# Fitting a nanobody to RelE

How can one protein surface satisfy exposed backbone groups, oily side chains and charges of both signs? This site on the addiction module toxin RelE from Paenibacillus presents all three, on a strand and neighboring helices. Burying nonpolar atoms generally pays, while a polar group taken out of water needs a new partner.

Target sequence: MFKVIVYEDDQGYSPFEKFYNELDEKARTDKSARGLIKKLNYCIGILSEGGTRAGEKFTKHIQGKLWELRPDDHRVFFFLWNGNHIVLLHSFRKETKKTPKAEIEKAQRELEDWVSRHGH

Starting nanobody: EVQLVESGGGLVQAGGSLRLSCAASGFTFKYDNMGWYRQAPGKQRVVVASINRHGGTEYPDSVKGRFTISRDNAKNTVYLQMNSLKPEDTAVYYCAKFSLKNRVFEFHWGQGTQVTVSS

Structure prediction before any mutation:
Amino acid sequence: MFKVIVYEDDQGYSPFEKFYNELDEKARTDKSARGLIKKLNYCIGILSEGGTRAGEKFTKHIQGKLWELRPDDHRVFFFLWNGNHIVLLHSFRKETKKTPKAEIEKAQRELEDWVSRHGH
Amino acid sequence: EVQLVESGGGLVQAGGSLRLSCAASGFTFKYDNMGWYRQAPGKQRVVVASINRHGGTEYPDSVKGRFTISRDNAKNTVYLQMNSLKPEDTAVYYCAKFSLKNRVFEFHWGQGTQVTVSS
């Protein structure tokens, strides 16, 4: 079992938490949002049990410590931290087959920021 | 501590019905999203019903119209009514909770209850 936590910057802002809470609010009235949050919760549950061993339908290695979780047409960057933790960084909607370099670079900066403030 | 205890599984003939129950404790039930998942031998666990804290429900096409999730916040219980059961519905059924609180995802499974549908 992995403890799944969400990244926040030095000012307390969490891109993933904002995305998730906005999606949860939309799910009151929007069927597409309900479907996505269901898939996201399912994928995170699988991730918490198996980590990166959950299989290529759910996770993909990107570079170094950086991985992506694959709920439907969205991607959630994450990395393993402190032995038994998973840190969710941010999400984006994938519009092409390749994960955009700009999103990878942003996730890498988020990962480095987390580690610089919380250690390895 | 969070506990989820499923019950109501068993052996039933195709076309029959079962009602599963999930008794929840150790958290403030009414604020959490709940779901039912199933796992057949050799397959991955998949969602078959979800109910959010506002009462909104979602189902995959394979069970839509046959399965109904509901919640009773006064009893801290989630139900799954399964009608028109088919042999392919045979699996261990798990109750789950999931929430994001204070930057921590809380995701818990129950121990599961076996449902076997004979032809």

Every structure here is predicted, and every binding verdict comes from scoring those models rather than from measurement. Numbering is sequential along each chain and follows no antibody scheme. Each candidate carries substitutions in the incumbent, the best nanobody so far, and is compared with it.

## CDR3 and CDR1

What does Phe105→Ser do in the CDR3 loop? The score is about unchanged, so the incumbent stays. Phenylalanine rests against target Val4, Phe16, Tyr20, Ile44 and Leu88. Serine reaches only Val4, but keeps the backbone hydrogen bond to it and adds another, which may offset the lost packing.

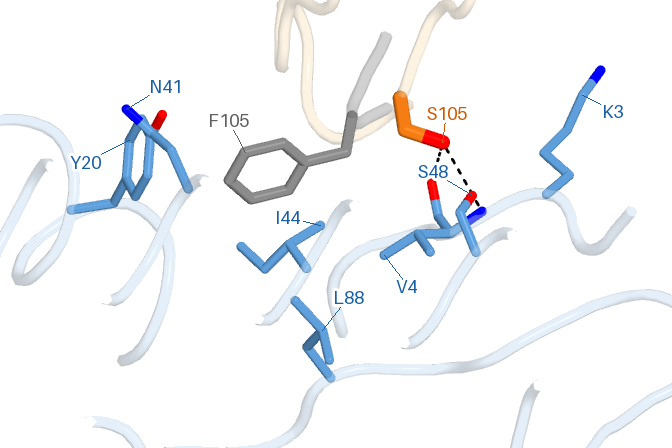
Phe105→Ser is shown with the old side chain gray, the new one orange and target residues, including Val4, Tyr20 and Ile44, blue. In every panel, a dashed line is a polar contact in that particular model; the description keeps to bonds found in a majority of the models.

How do Arg103→Glu, Phe105→Tyr and Phe107→Arg fare together in CDR3? They bring a large predicted loss. No reliable complex emerges, leaving the new contacts unknown. Arg103 pairs with target Glu8 and Glu17, so reversing its charge could cause repulsion, but no substitution is isolated.

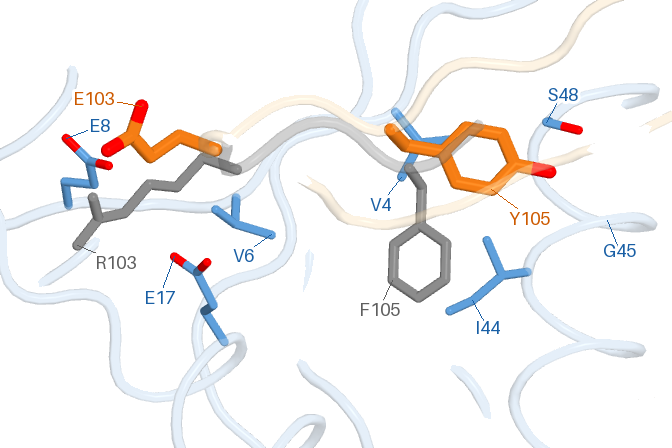
Phe105→Tyr and Arg103→Glu appear with target Val4, Glu8 and Glu17.

What follows from Asn33→Arg in CDR1? The modelled interaction gets weaker. Asparagine grazes target Tyr20, Asp24 and Asn41, and arginine only Asn41. Framework contacts with target Tyr42 also disappear, suggesting that the longer side chain disturbs the nanobody's seating.

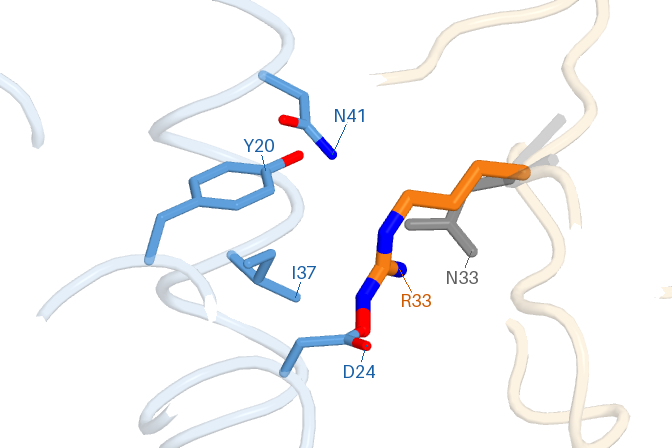
Asn33→Arg is drawn beside target Tyr20, Asp24 and Asn41.

How does Leu100→Arg in CDR3 compare? It is predicted to bind more weakly. Leucine lies against target Glu17 and Tyr20. Arginine keeps the Tyr20 contact, forms a salt bridge to Glu17 and hydrogen-bonds to target Asn21. These additions apparently fail to repay desolvation and losses elsewhere, including binder Arg45's bridge to target Glu49.

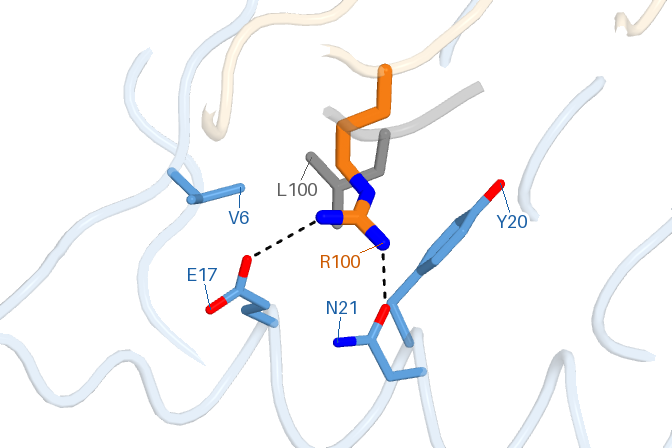
Leu100→Arg appears with target Glu17, Tyr20 and Asn21.

And Leu100→Asn? This candidate is far inferior by the score. Its placement is too uncertain to describe contacts, but a polar amide plausibly replaces leucine poorly against the target's Tyr20 ring.

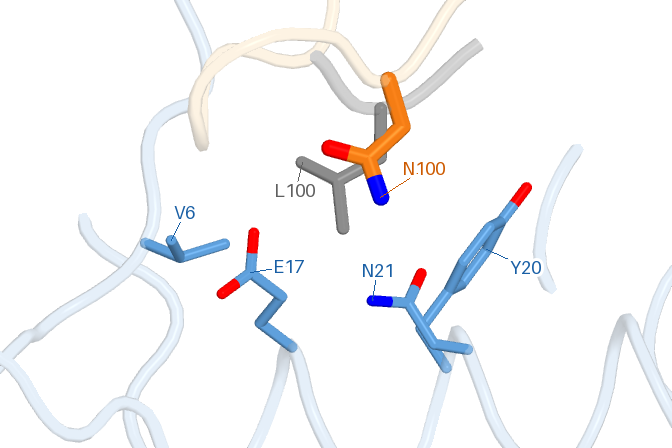
Leu100→Asn is shown near target Glu17 and Tyr20.

What happens with Asp32→Ser in CDR1? A large predicted gain makes this the new incumbent. Neither residue steadily touches RelE, yet the nanobody shifts: framework Tyr37 moves from target Tyr42 to Glu49, and framework Val47 gains packing with target Ile46 and a backbone hydrogen bond to Glu49. Removing the charge may favor this arrangement, though no direct contact explains why.

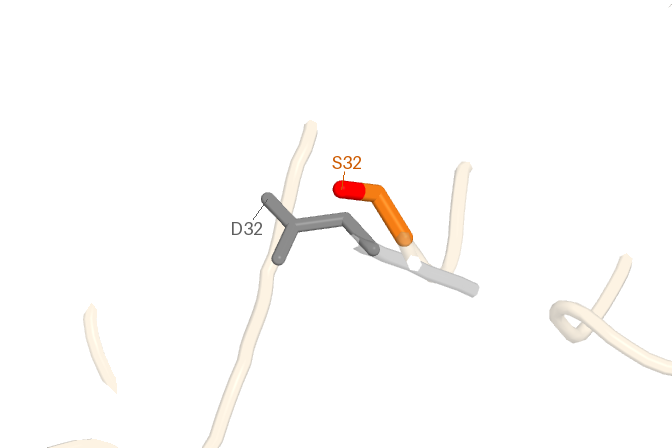
Asp32→Ser is shown with no target residue close enough to draw.

What of Asn33→Pro, Leu100→His and Phe105→His together? The candidate is expected to be a much weaker binder. It has no dependable placement. Proline constrains CDR1 while the histidines add polarity where nonpolar side chains meet target Tyr20, and any of these could contribute.

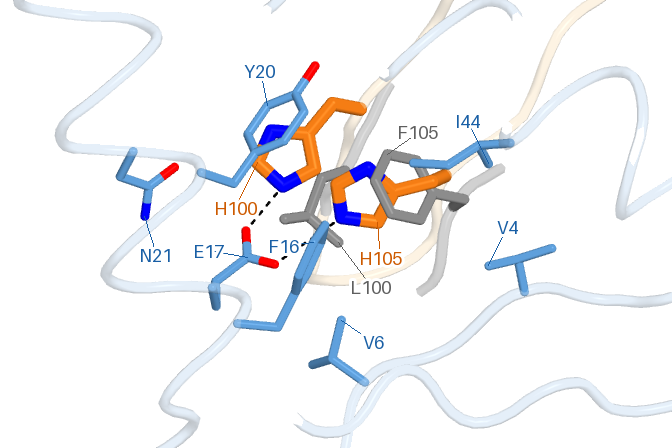
Phe105→His and Leu100→His appear with target Val4, Phe16, Glu17 and Tyr20.

How do Arg103→Gly and Val104→Thr affect binding? Predicted binding holds level, and neither is kept. Glycine gives up the salt bridges to target Glu8 and Glu17 but preserves the backbone hydrogen bond to target Val6. Threonine, branched like valine, still meets target Lys3 and Ile5. The bridges thus appear dispensable.

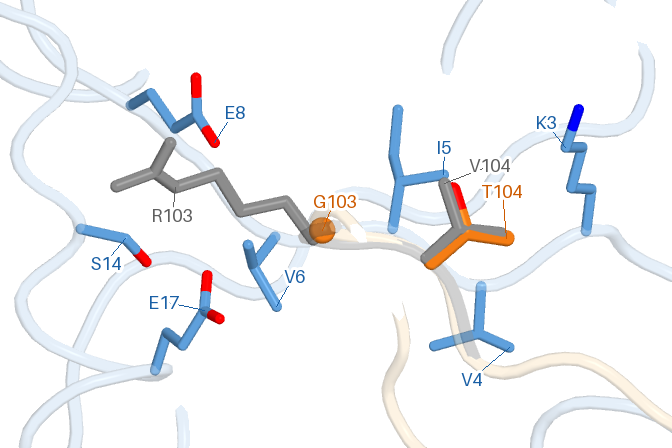
Arg103→Gly and Val104→Thr are drawn with target Lys3, Ile5, Val6, Glu8 and Glu17.

Where does Asn33→Asp rank? It is inferior by the score. Light contact becomes a hydrogen bond to target Asn41, but the new carboxylate sits near target Asp24. Repulsion may drive the accompanying shift, which separates binder Tyr37 from target Glu49.

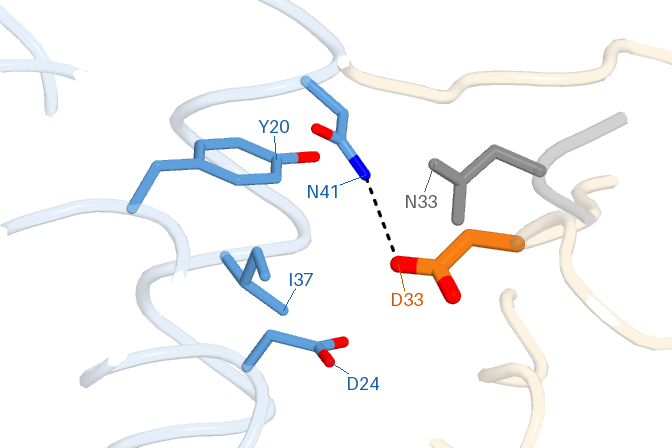
Asn33→Asp appears beside target Asp24 and Asn41.

What about an aromatic ring there, Asn33→Tyr? The modelled interaction gets much weaker. Tyrosine hydrogen-bonds to target Asp24 and leans on target Ile37, but the nanobody moves and binder Val47 loses its hold on target Ile46 and its hydrogen bond to Glu49. Local contact seems to come at the expense of overall fit.

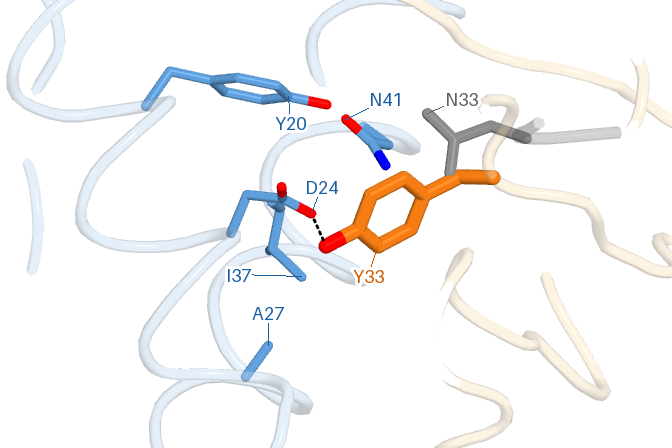
Asn33→Tyr is shown with target Asp24 and Ile37.

How does Leu100→Pro perform? The predicted loss is large. Proline still touches target Tyr20 but no longer reaches Glu17, and its short, rigid ring may also strain the loop.

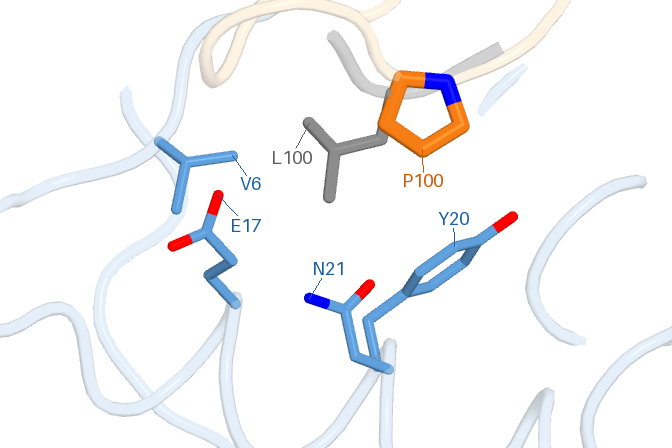
Leu100→Pro is drawn near target Glu17 and Tyr20.

## CDR2 and CDR3

What results from Tyr59→Lys in CDR2 with Phe98→Val and Phe105→Tyr in CDR3? This candidate is predicted to bind much more weakly. Position 59 only brushes target Tyr42 either way. Valine loses the contact with target Asn41, and Tyr105 loses target Tyr20 while keeping its other partners. Reduced packing is a plausible cause, but the effects cannot be separated.

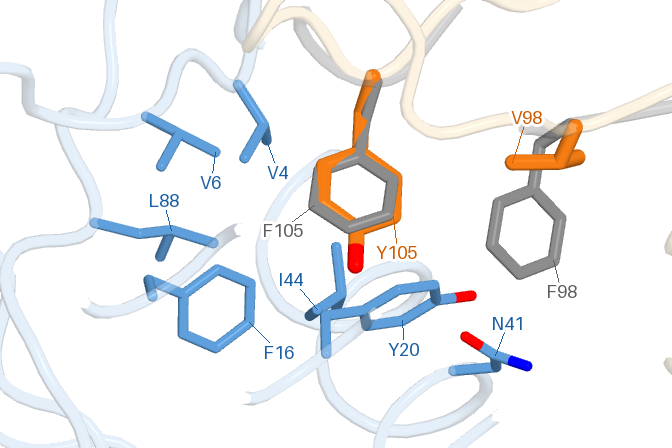
Phe105→Tyr and Phe98→Val appear with target Val4, Tyr20, Asn41 and Ile44.

What if Gly56→Ser in CDR2 accompanies Arg103→Leu? The pair is far inferior by the score. Serine presses against target Lys38, which glycine only skims, and binder Asn52 loses contact with that lysine. Leucine retains packing and the backbone bond to target Val6, without salt bridges. Since the earlier Gly103 candidate tolerates losing those bridges, suspicion falls on Ser56.

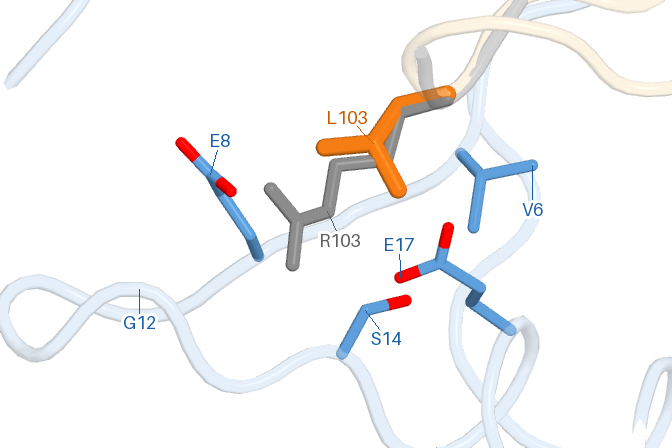
Arg103→Leu is shown with target Val6, Glu8 and Glu17.

How do Arg53→Phe and Thr57→Ile in CDR2 combine with Arg103→Lys? The score scarcely moves, and the incumbent remains. Phenylalanine surrenders a salt bridge to target Asp24 but removes a positive charge near target Arg28, perhaps an even trade. Position 57 stays peripheral, and lysine maintains the bridges to target Glu8 and Glu17.

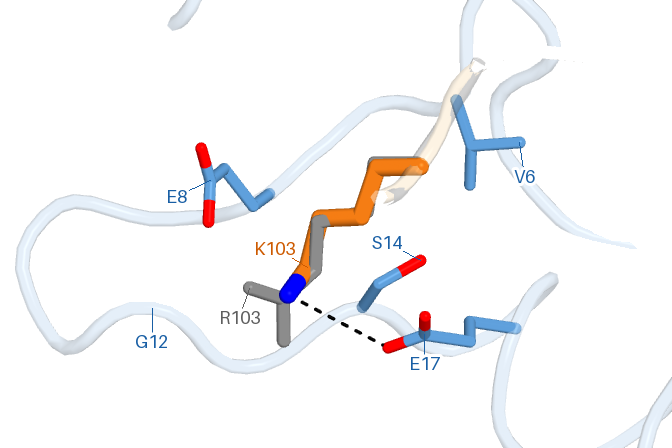
Arg103→Lys appears beside target Val6, Glu8 and Glu17.

What does Glu58→Leu do in CDR2? Modelled binding is about the same, so glutamate stays. Leucine loses the salt bridges to target Lys38 and Lys39 but still nestles against both and target Tyr42. Packing may matter more than charge here.

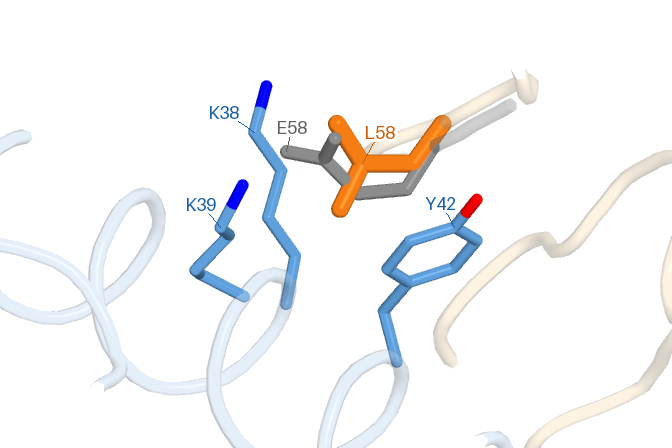
Glu58→Leu is drawn with target Lys38, Lys39 and Tyr42.

And His54→Tyr with Glu58→Asp, both in CDR2? They roughly tie with the incumbent by the score and are not adopted. In a shifted complex, position 54 trades hydrogen bonds with target Asp24 for bonding to Glu25. Aspartate keeps the bridge to target Lys38 and moves toward Arg34 and Gly35. This polar surface seems to accept alternative arrangements.

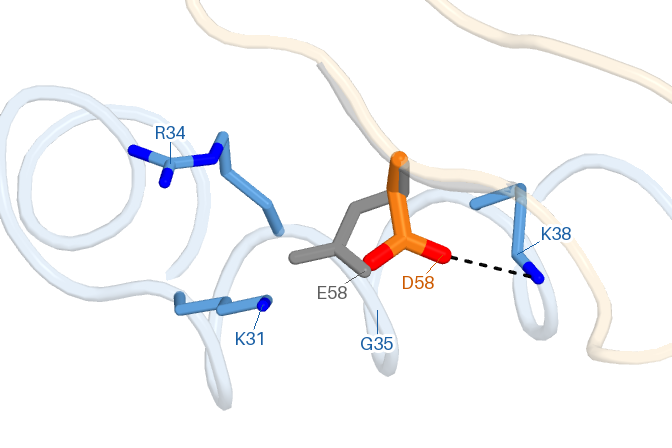
Glu58→Asp appears with target Arg34, Gly35 and Lys38, with the old binder laid onto the new pose.

## CDR3 with CDR1 and CDR2

What comes of Phe98→Met with Arg103→Leu? The candidate is predicted to bind more tightly and becomes the incumbent. Methionine keeps the contact with target Asn41, perhaps fitting more easily than a rigid ring. Leucine sheds the salt bridges but still lies along target Val6, Glu8 and Glu17. Neither earns sole credit, though the result further implicates Ser56 in the earlier loss.

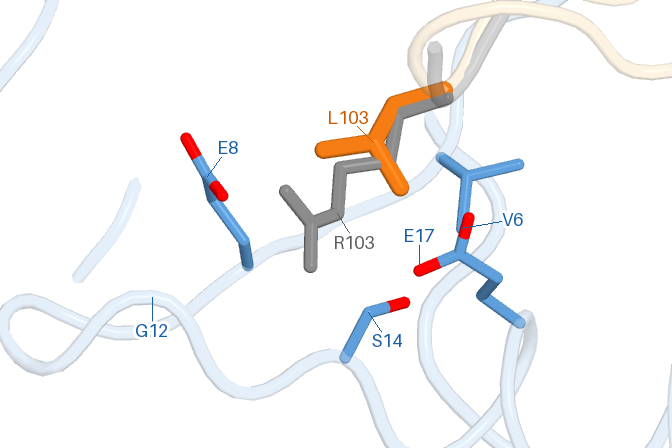
Arg103→Leu is drawn among target Val6, Glu8 and Glu17.

How do Ser32→Gly, Asn52→Thr and Leu103→Gly fare, one in each loop? The modelled interaction gets stronger, and all are carried forward. Position 32 still lacks a steady partner, threonine takes over the contact with target Lys38, and Gly103 keeps only the backbone bond to target Val6. These contacts do not explain the gain, although glycine may let the loops settle more comfortably.

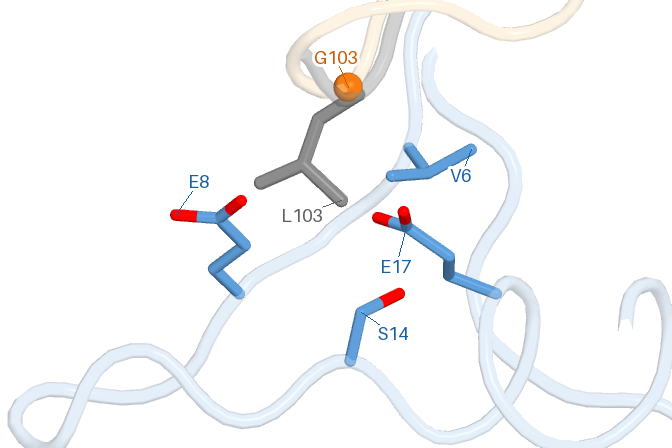
Leu103→Gly is shown near target Val6, Glu8 and Glu17.

What is the effect of Asn33→Thr with Thr52→Arg? A much weaker binder is expected. The complex cannot be placed reliably. Arginine would put positive charge where threonine meets target Lys38, but position 33 is also sensitive, so either substitution could be responsible.

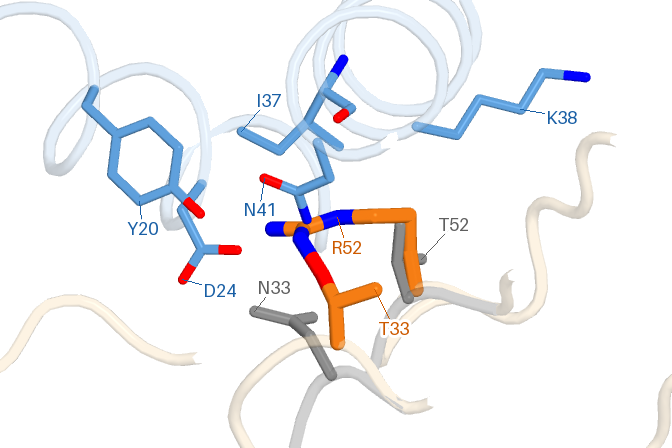
Thr52→Arg and Asn33→Thr appear with target Tyr20, Lys38 and Asn41, with the variant laid onto the earlier design's pose.

## The interface as a whole

The best design carries Asp32→Gly, Asn52→Thr, Phe98→Met and Arg103→Gly, and is predicted to bind far more tightly than the start.

Its sequence: EVQLVESGGGLVQAGGSLRLSCAASGFTFKYGNMGWYRQAPGKQRVVVASITRHGGTEYPDSVKGRFTISRDNAKNTVYLQMNSLKPEDTAVYYCAKMSLKNGVFEFHWGQGTQVTVSS

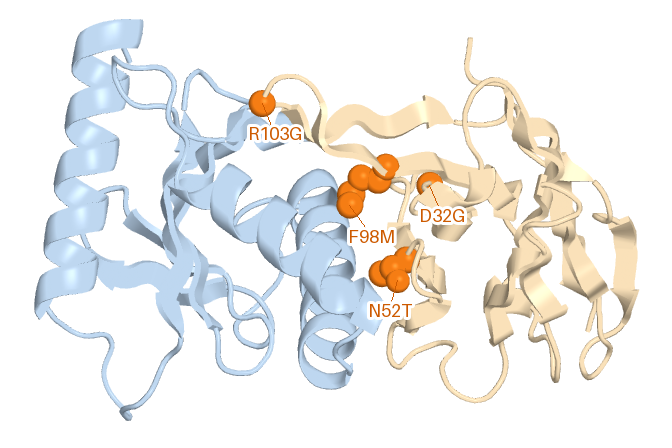
The whole final complex shows the target in pale blue and the binder in pale orange, with side chains that differ from the start as orange spheres.

The predictions favor a CDR3 whose backbone at positions 103 and 105 pairs with target Val6 and Val4. Glycine suffices at 103. Phe105 covers a hydrophobic patch, although serine ties with it in the starting design. Position 100 prefers nonpolar leucine against target Glu17 and Tyr20, and a sizable nonpolar residue such as methionine suits 98, beside target Asn41 and Ile44.

In CDR1, the models favor a small, uncharged residue at 32 and asparagine at 33, with framework Tyr37 and Val47 seated against target Glu49. In CDR2, they accept threonine or asparagine at 52 beside target Lys38, probably prefer glycine at 56, and allow more variety at 53, 54 and 58.

They argue against arginine, asparagine or proline at 100, against bulk or charge at 33, and against adding a local polar bond at the cost of the framework's fit.